The target is an alpha/beta fold hydrolase from Priestia, possibly one domain of the full protein: MKEKIFGLGNVRLNYVETNLSLSNIPLLLIHGGTARWNTFETIISDLGEVVHVYAVDLRGHGLSGRTNKNYRLRDYVEDMTAFLEKCITKPALIFGHSLGGMIALMIAAKHPLLVKGLIIGDAPLTREVLKKGSNELTKWKNRIQYYHMDGIETKTAKETEFKSSNAREGLINEMMENLTYMDPDVLTAMIDRFEDTYAGYKVDDLLPRIQCPMLLLQGNPKLGGVISDKEAQKALKMSPNLQHKKVKNAGHTLHLEDKEEVLAIVKPFITSFQ

The starting design is a minibinder of 74 residues: DDDDDDDDDGFFFFLTEFSVLIAAIMMHRFEKKGLSEERKKEARELLKDFLEKSMEAKNFEEYKKFLEDFFDSI

The binder has three helices. The first lies along a largely nonpolar surface that includes target Leu137, Trp140, Ile144, Leu179 and Leu187, and it reaches the target's polar Ser98 and His252. The second covers target Ile172 and Met176, while the third meets target Trp140, Arg143 and Tyr147. Every structure and outcome described here comes from computation, and none from measurement.

The first candidate carries Phe13→Glu. In the starting design, this first-helix phenylalanine rests against target Pro124, Val129 and Val226. The candidate is predicted to bind much more weakly and is set aside. It has no reliable modelled pose, so its contacts cannot be read. Proline and valine offer no compensation for a charge, and replacing a large nonpolar ring with a carboxylate probably removes an anchor.

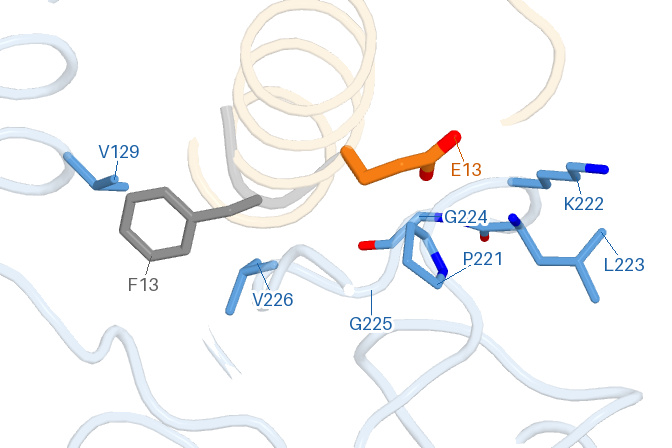
Phe13→Glu is overlaid on the earlier design's pose near target Val129 and Val226, with the old side chain gray, the new one orange and target residues blue. Each close-up shows one of several predicted models, with close polar atoms joined by dashes; only those that persist from model to model count as bonds in the text.

The next candidate combines Ile25→Leu + Arg44→Phe. Ile25, in the first helix, touches target Lys141 and Ile144, and Arg44, in the second, lies against target Met176. The pair is predicted to bind more tightly and becomes the best design so far. Leu25 keeps Lys141 and trades Ile144 for target Leu187 and Ile191, while Phe44 stays on Met176. Neighboring contacts shift too, with binder Leu21 leaving Leu187. Leucine may reach further into the nonpolar patch, and an aromatic ring may suit methionine better than a charged group does, but neither mutation can be credited alone.

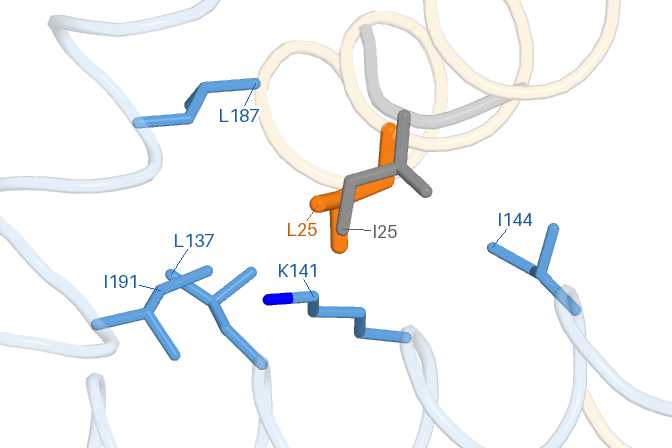
Ile25→Leu is shown among target Leu137, Lys141, Ile144, Leu187 and Ile191.

Arg39→Tyr alters a second-helix residue that hydrogen-bonds to the backbone of target Met149 and forms a salt bridge with target Glu153. The mutation is predicted to be harmless but no improvement, and it is not kept. Tyrosine only grazes target Glu153 and Thr156. The lost polar bonds may be worth little because water competes for the same partners.

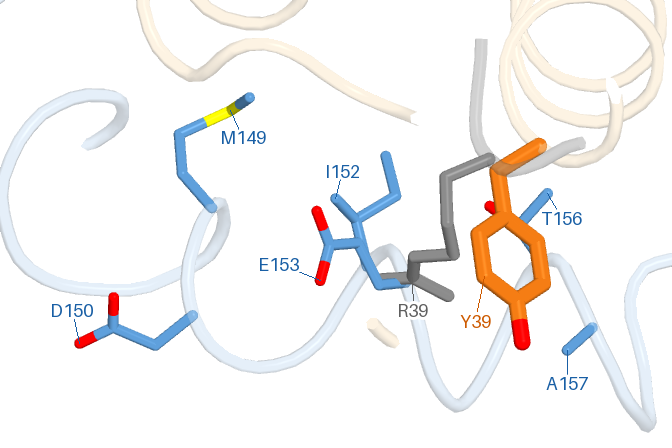
Arg39→Tyr is shown near target Met149, Glu153 and Thr156.

Lys33→Gln changes a first-helix residue that has no lasting contact with the target. This candidate is expected to be a stronger binder, and the mutation is carried forward. Gln33 hydrogen-bonds to the backbone of target Tyr147 and Met149 and rests against His148. Nearby, binder Arg29 gains a hydrogen bond to His148, and binder Ala43 meets Met149. An amide can both donate and accept hydrogen bonds, which probably helps it fit the backbone of this target loop.

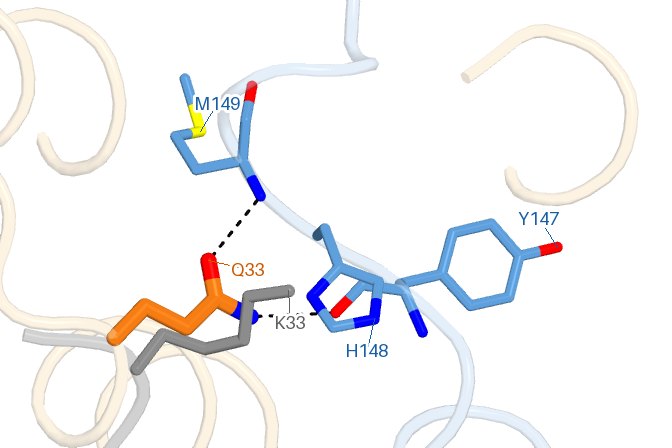
Lys33→Gln is shown beside target Tyr147, His148 and Met149.

Ile74→Leu falls at the binder's C-terminus, where isoleucine touches target Tyr147 and Ile152. The candidate ranks about level with the best design so far, so Ile74 stays. Leucine touches the same partners, suggesting that the branching of the side chain matters little here.

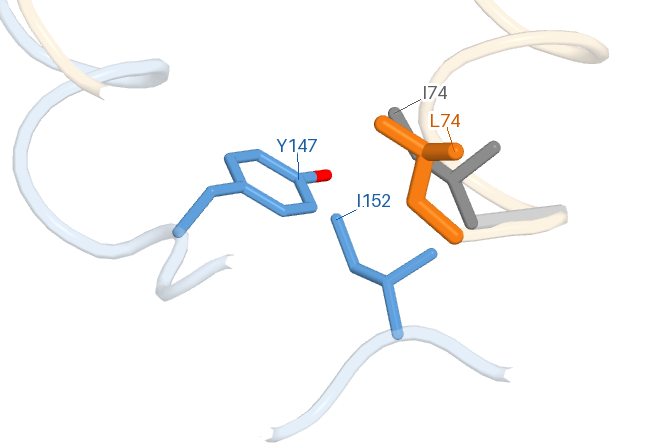
Ile74→Leu is shown with target Tyr147 and Ile152.

Arg29→Gln returns to the first helix. The arginine lies against target Ile144 and Gln145 and hydrogen-bonds to His148 and to the backbone of Gln145 and Tyr147. The mutation is predicted to be helpful and joins the best design so far. Glutamine preserves the packing and backbone bonds but loses the bond to His148, so the contacts alone do not explain the gain. A shorter, neutral side chain may make the remaining bonds at a lower cost in lost flexibility and hydration.

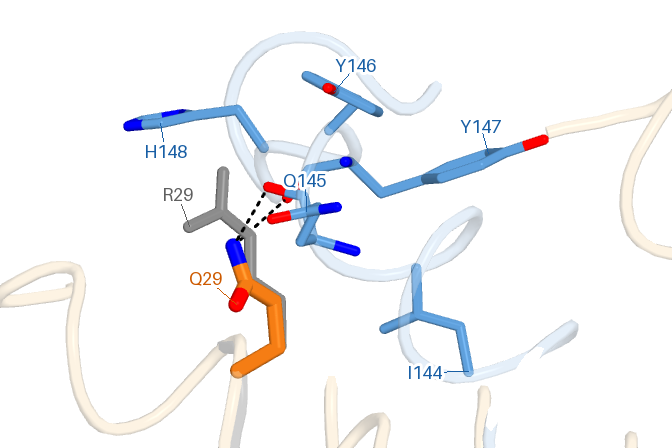
Arg29→Gln is shown along the target segment from Ile144 to His148.

Leu25→Asp replaces the leucine that now sits among target Lys141, Ile144, Leu187 and Ile191. The candidate is expected to be a far weaker binder, and Leu25 is retained. Aspartate touches only Ile144 and Leu187, and binder Gln29 loses its bond to the Tyr147 backbone. No salt bridge forms with Lys141. The likely penalty comes from stripping water off a charge in a nonpolar patch that accommodates both isoleucine and leucine.

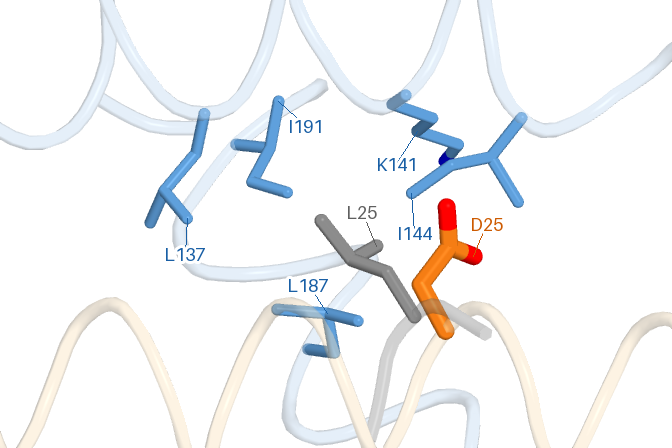
Leu25→Asp is shown among target Lys141, Ile144, Leu187 and Ile191.

Asp49→Glu + Phe71→Leu changes the second and third helices together. Asp49 makes no persistent target contact, whereas Phe71 lies against target Trp140, Ile144 and Tyr147, with a hydrogen bond from its own backbone to Tyr147. The pair is predicted to bind more weakly and is dropped. Glu49 also stays clear of the target. Leu71 keeps Trp140, Tyr147 and the hydrogen bond but exchanges Ile144 for target Arg143, and binder Leu25 also loses Ile144. Poorer filling of this aromatic site is a plausible cause, although an effect of Glu49 cannot be excluded.

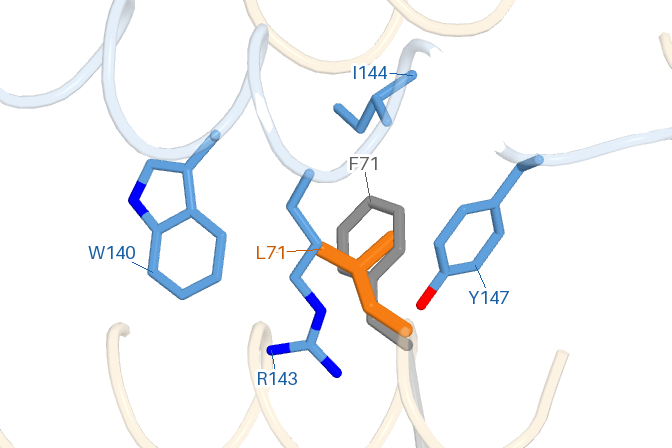
Phe71→Leu is shown with target Trp140, Arg143, Ile144 and Tyr147.

Leu21→Ile reshapes a first-helix side chain that touches target Thr34 and Leu137. The ranking is essentially unchanged, and Leu21 remains. Isoleucine holds on to Leu137 but no longer reaches Thr34, which suggests that the threonine contact adds little.

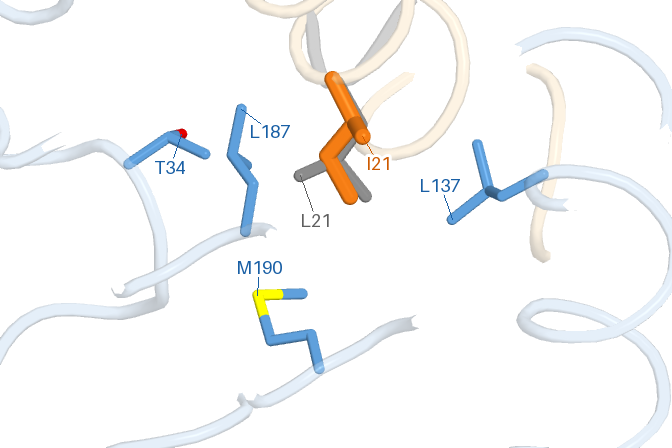
Leu21→Ile is shown near target Thr34 and Leu137.

Glu45→Asp shortens a second-helix residue that just brushes target Thr160. The mutation is predicted to be neutral and is not adopted. Aspartate has no consistent target partner, but the charge is conserved and there was probably little interaction to lose.

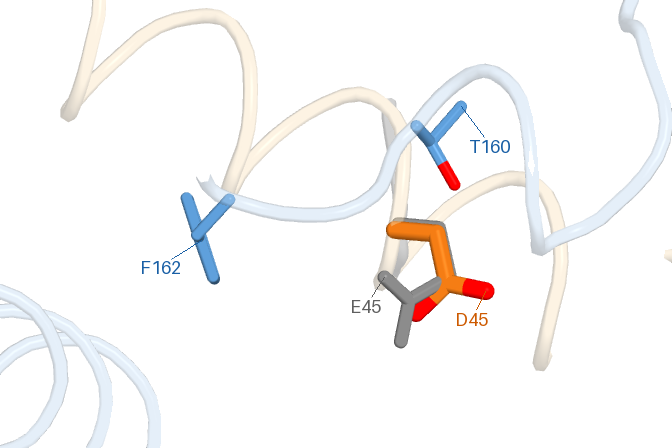
Glu45→Asp is shown near target Thr160 and Phe162.

Ala24→Gly removes a first-helix methyl group that rests on target Leu179 and Leu187. The candidate is expected to bind about as well as the best design so far, which keeps its alanine. Glycine makes only glancing contact with those leucines, while binder Phe12 picks up target Lys132. The methyl group appears to contribute little.

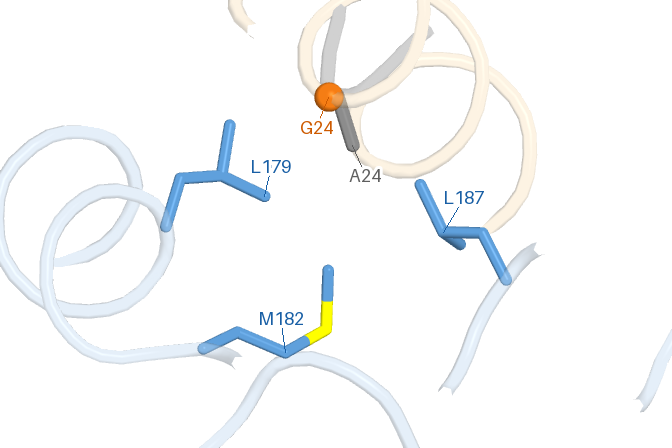
Ala24→Gly is shown facing target Leu179, Met182 and Leu187.

Phe12→Lys exchanges a first-helix ring that lies on the target loop of Lys222, Leu223 and Gly224. Predicted binding hardly changes, and Phe12 is left in place. Lysine merely skims target Pro221 and Gly224. This position may be open enough for a long charged side chain to stay in water, in contrast to the result with glutamate at neighboring position 13.

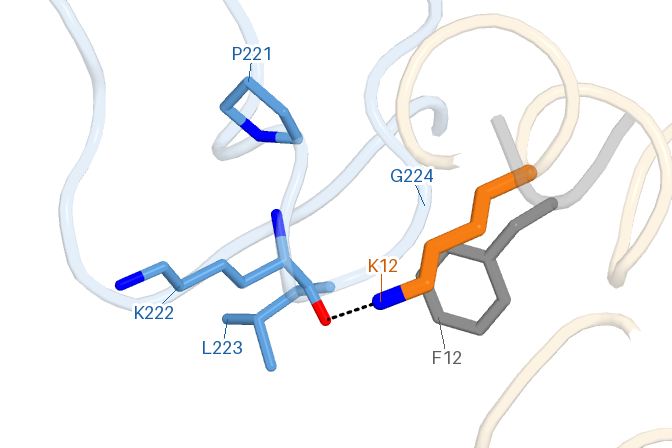
Phe12→Lys is shown beside the target loop from Pro221 to Gly224.

Glu17→Asp shortens the first-helix acid that hydrogen-bonds to target Ser98 and His252 and also rests against that histidine. The candidate ranks neither higher nor lower, so Glu17 stays. Aspartate reproduces these interactions, and the site apparently accepts a carboxylate on either length of side chain.

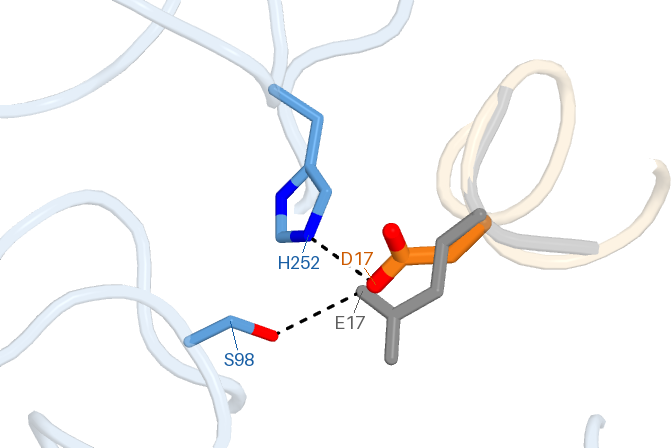
Glu17→Asp is shown with target Ser98 and His252.

Ala24→Leu enlarges the alanine that faces target Leu179 and Leu187. The mutation is predicted to make no real difference and is not carried forward. Leucine adds target Met182 to those contacts, and binder Leu21 gains target Leu187 and Met190. However, binder Phe13 leaves target Val226, and binder Glu17 loses its bond to Ser98. Gains and losses may cancel. With glycine, alanine and leucine all ranking alike, size seems to matter little at this position.

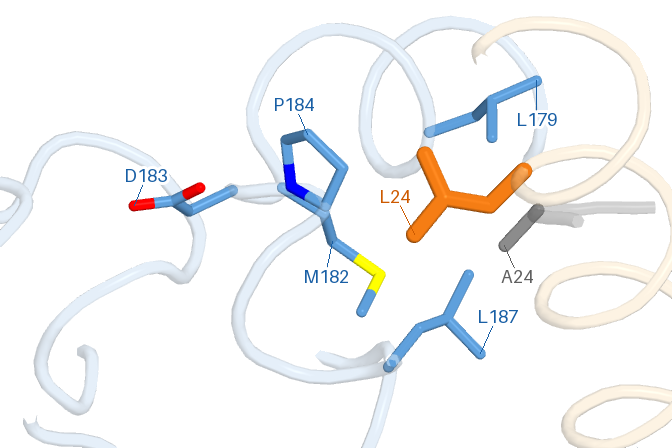
Ala24→Leu is shown near target Leu179, Met182 and Leu187.

Met26→Leu changes a first-helix residue whose partner is target Ile144. The candidate is expected to be a comparable binder, and Met26 is kept. Leucine makes the same contact, presumably because either nonpolar side chain can cover the isoleucine.

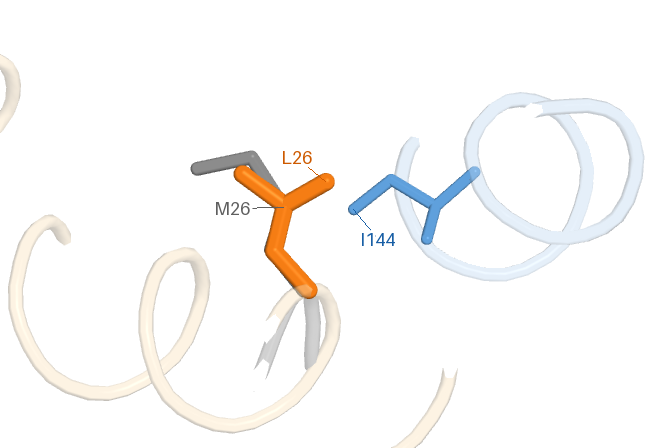
Met26→Leu is shown against target Ile144.

The best design overall carries Ile25→Leu + Arg29→Gln + Lys33→Gln + Arg44→Phe. It ranks far higher than the starting design, and its interface is predicted with confidence. Its sequence is: DDDDDDDDDGFFFFLTEFSVLIAALMMHQFEKQGLSEERKKEAFELLKDFLEKSMEAKNFEEYKKFLEDFFDSI

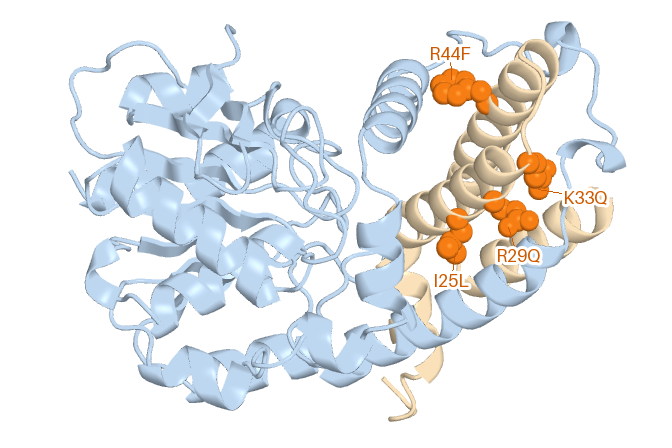
The whole final complex is shown with the target pale blue, the binder pale orange and the side chains that differ from the start as orange spheres.

For this target, the predictions favor nonpolar anchors on the binder's first helix: phenylalanine at position 13 near target Val226, and leucine at position 25 against target Ile144, Leu187 and Ile191. An acidic residue at either position brings a large predicted loss and is the clearest thing to avoid. Phe71 beside target Trp140 and Tyr147 and Phe44 on target Met176 are also favored, although the evidence for each comes from a paired mutation. Binder Phe18, Val20, Leu47, Leu51 and Met55 extend the modelled nonpolar interface but remain untested.

Where the binder meets the target backbone from Gln145 to Met149, the predictions favor neutral glutamine over arginine at position 29 and over lysine at position 33. Either acid at position 17 reaches target Ser98 and His252, though the need for its charge is untested. Binder positions 21, 26 and 74 accept similar nonpolar residues, and positions 12, 24, 39 and 45 tolerate the changes tried. Overall, the predictions favor keeping the anchors nonpolar and pairing short amide side chains with the target's backbone, while extra contacts alone do not assure a better design.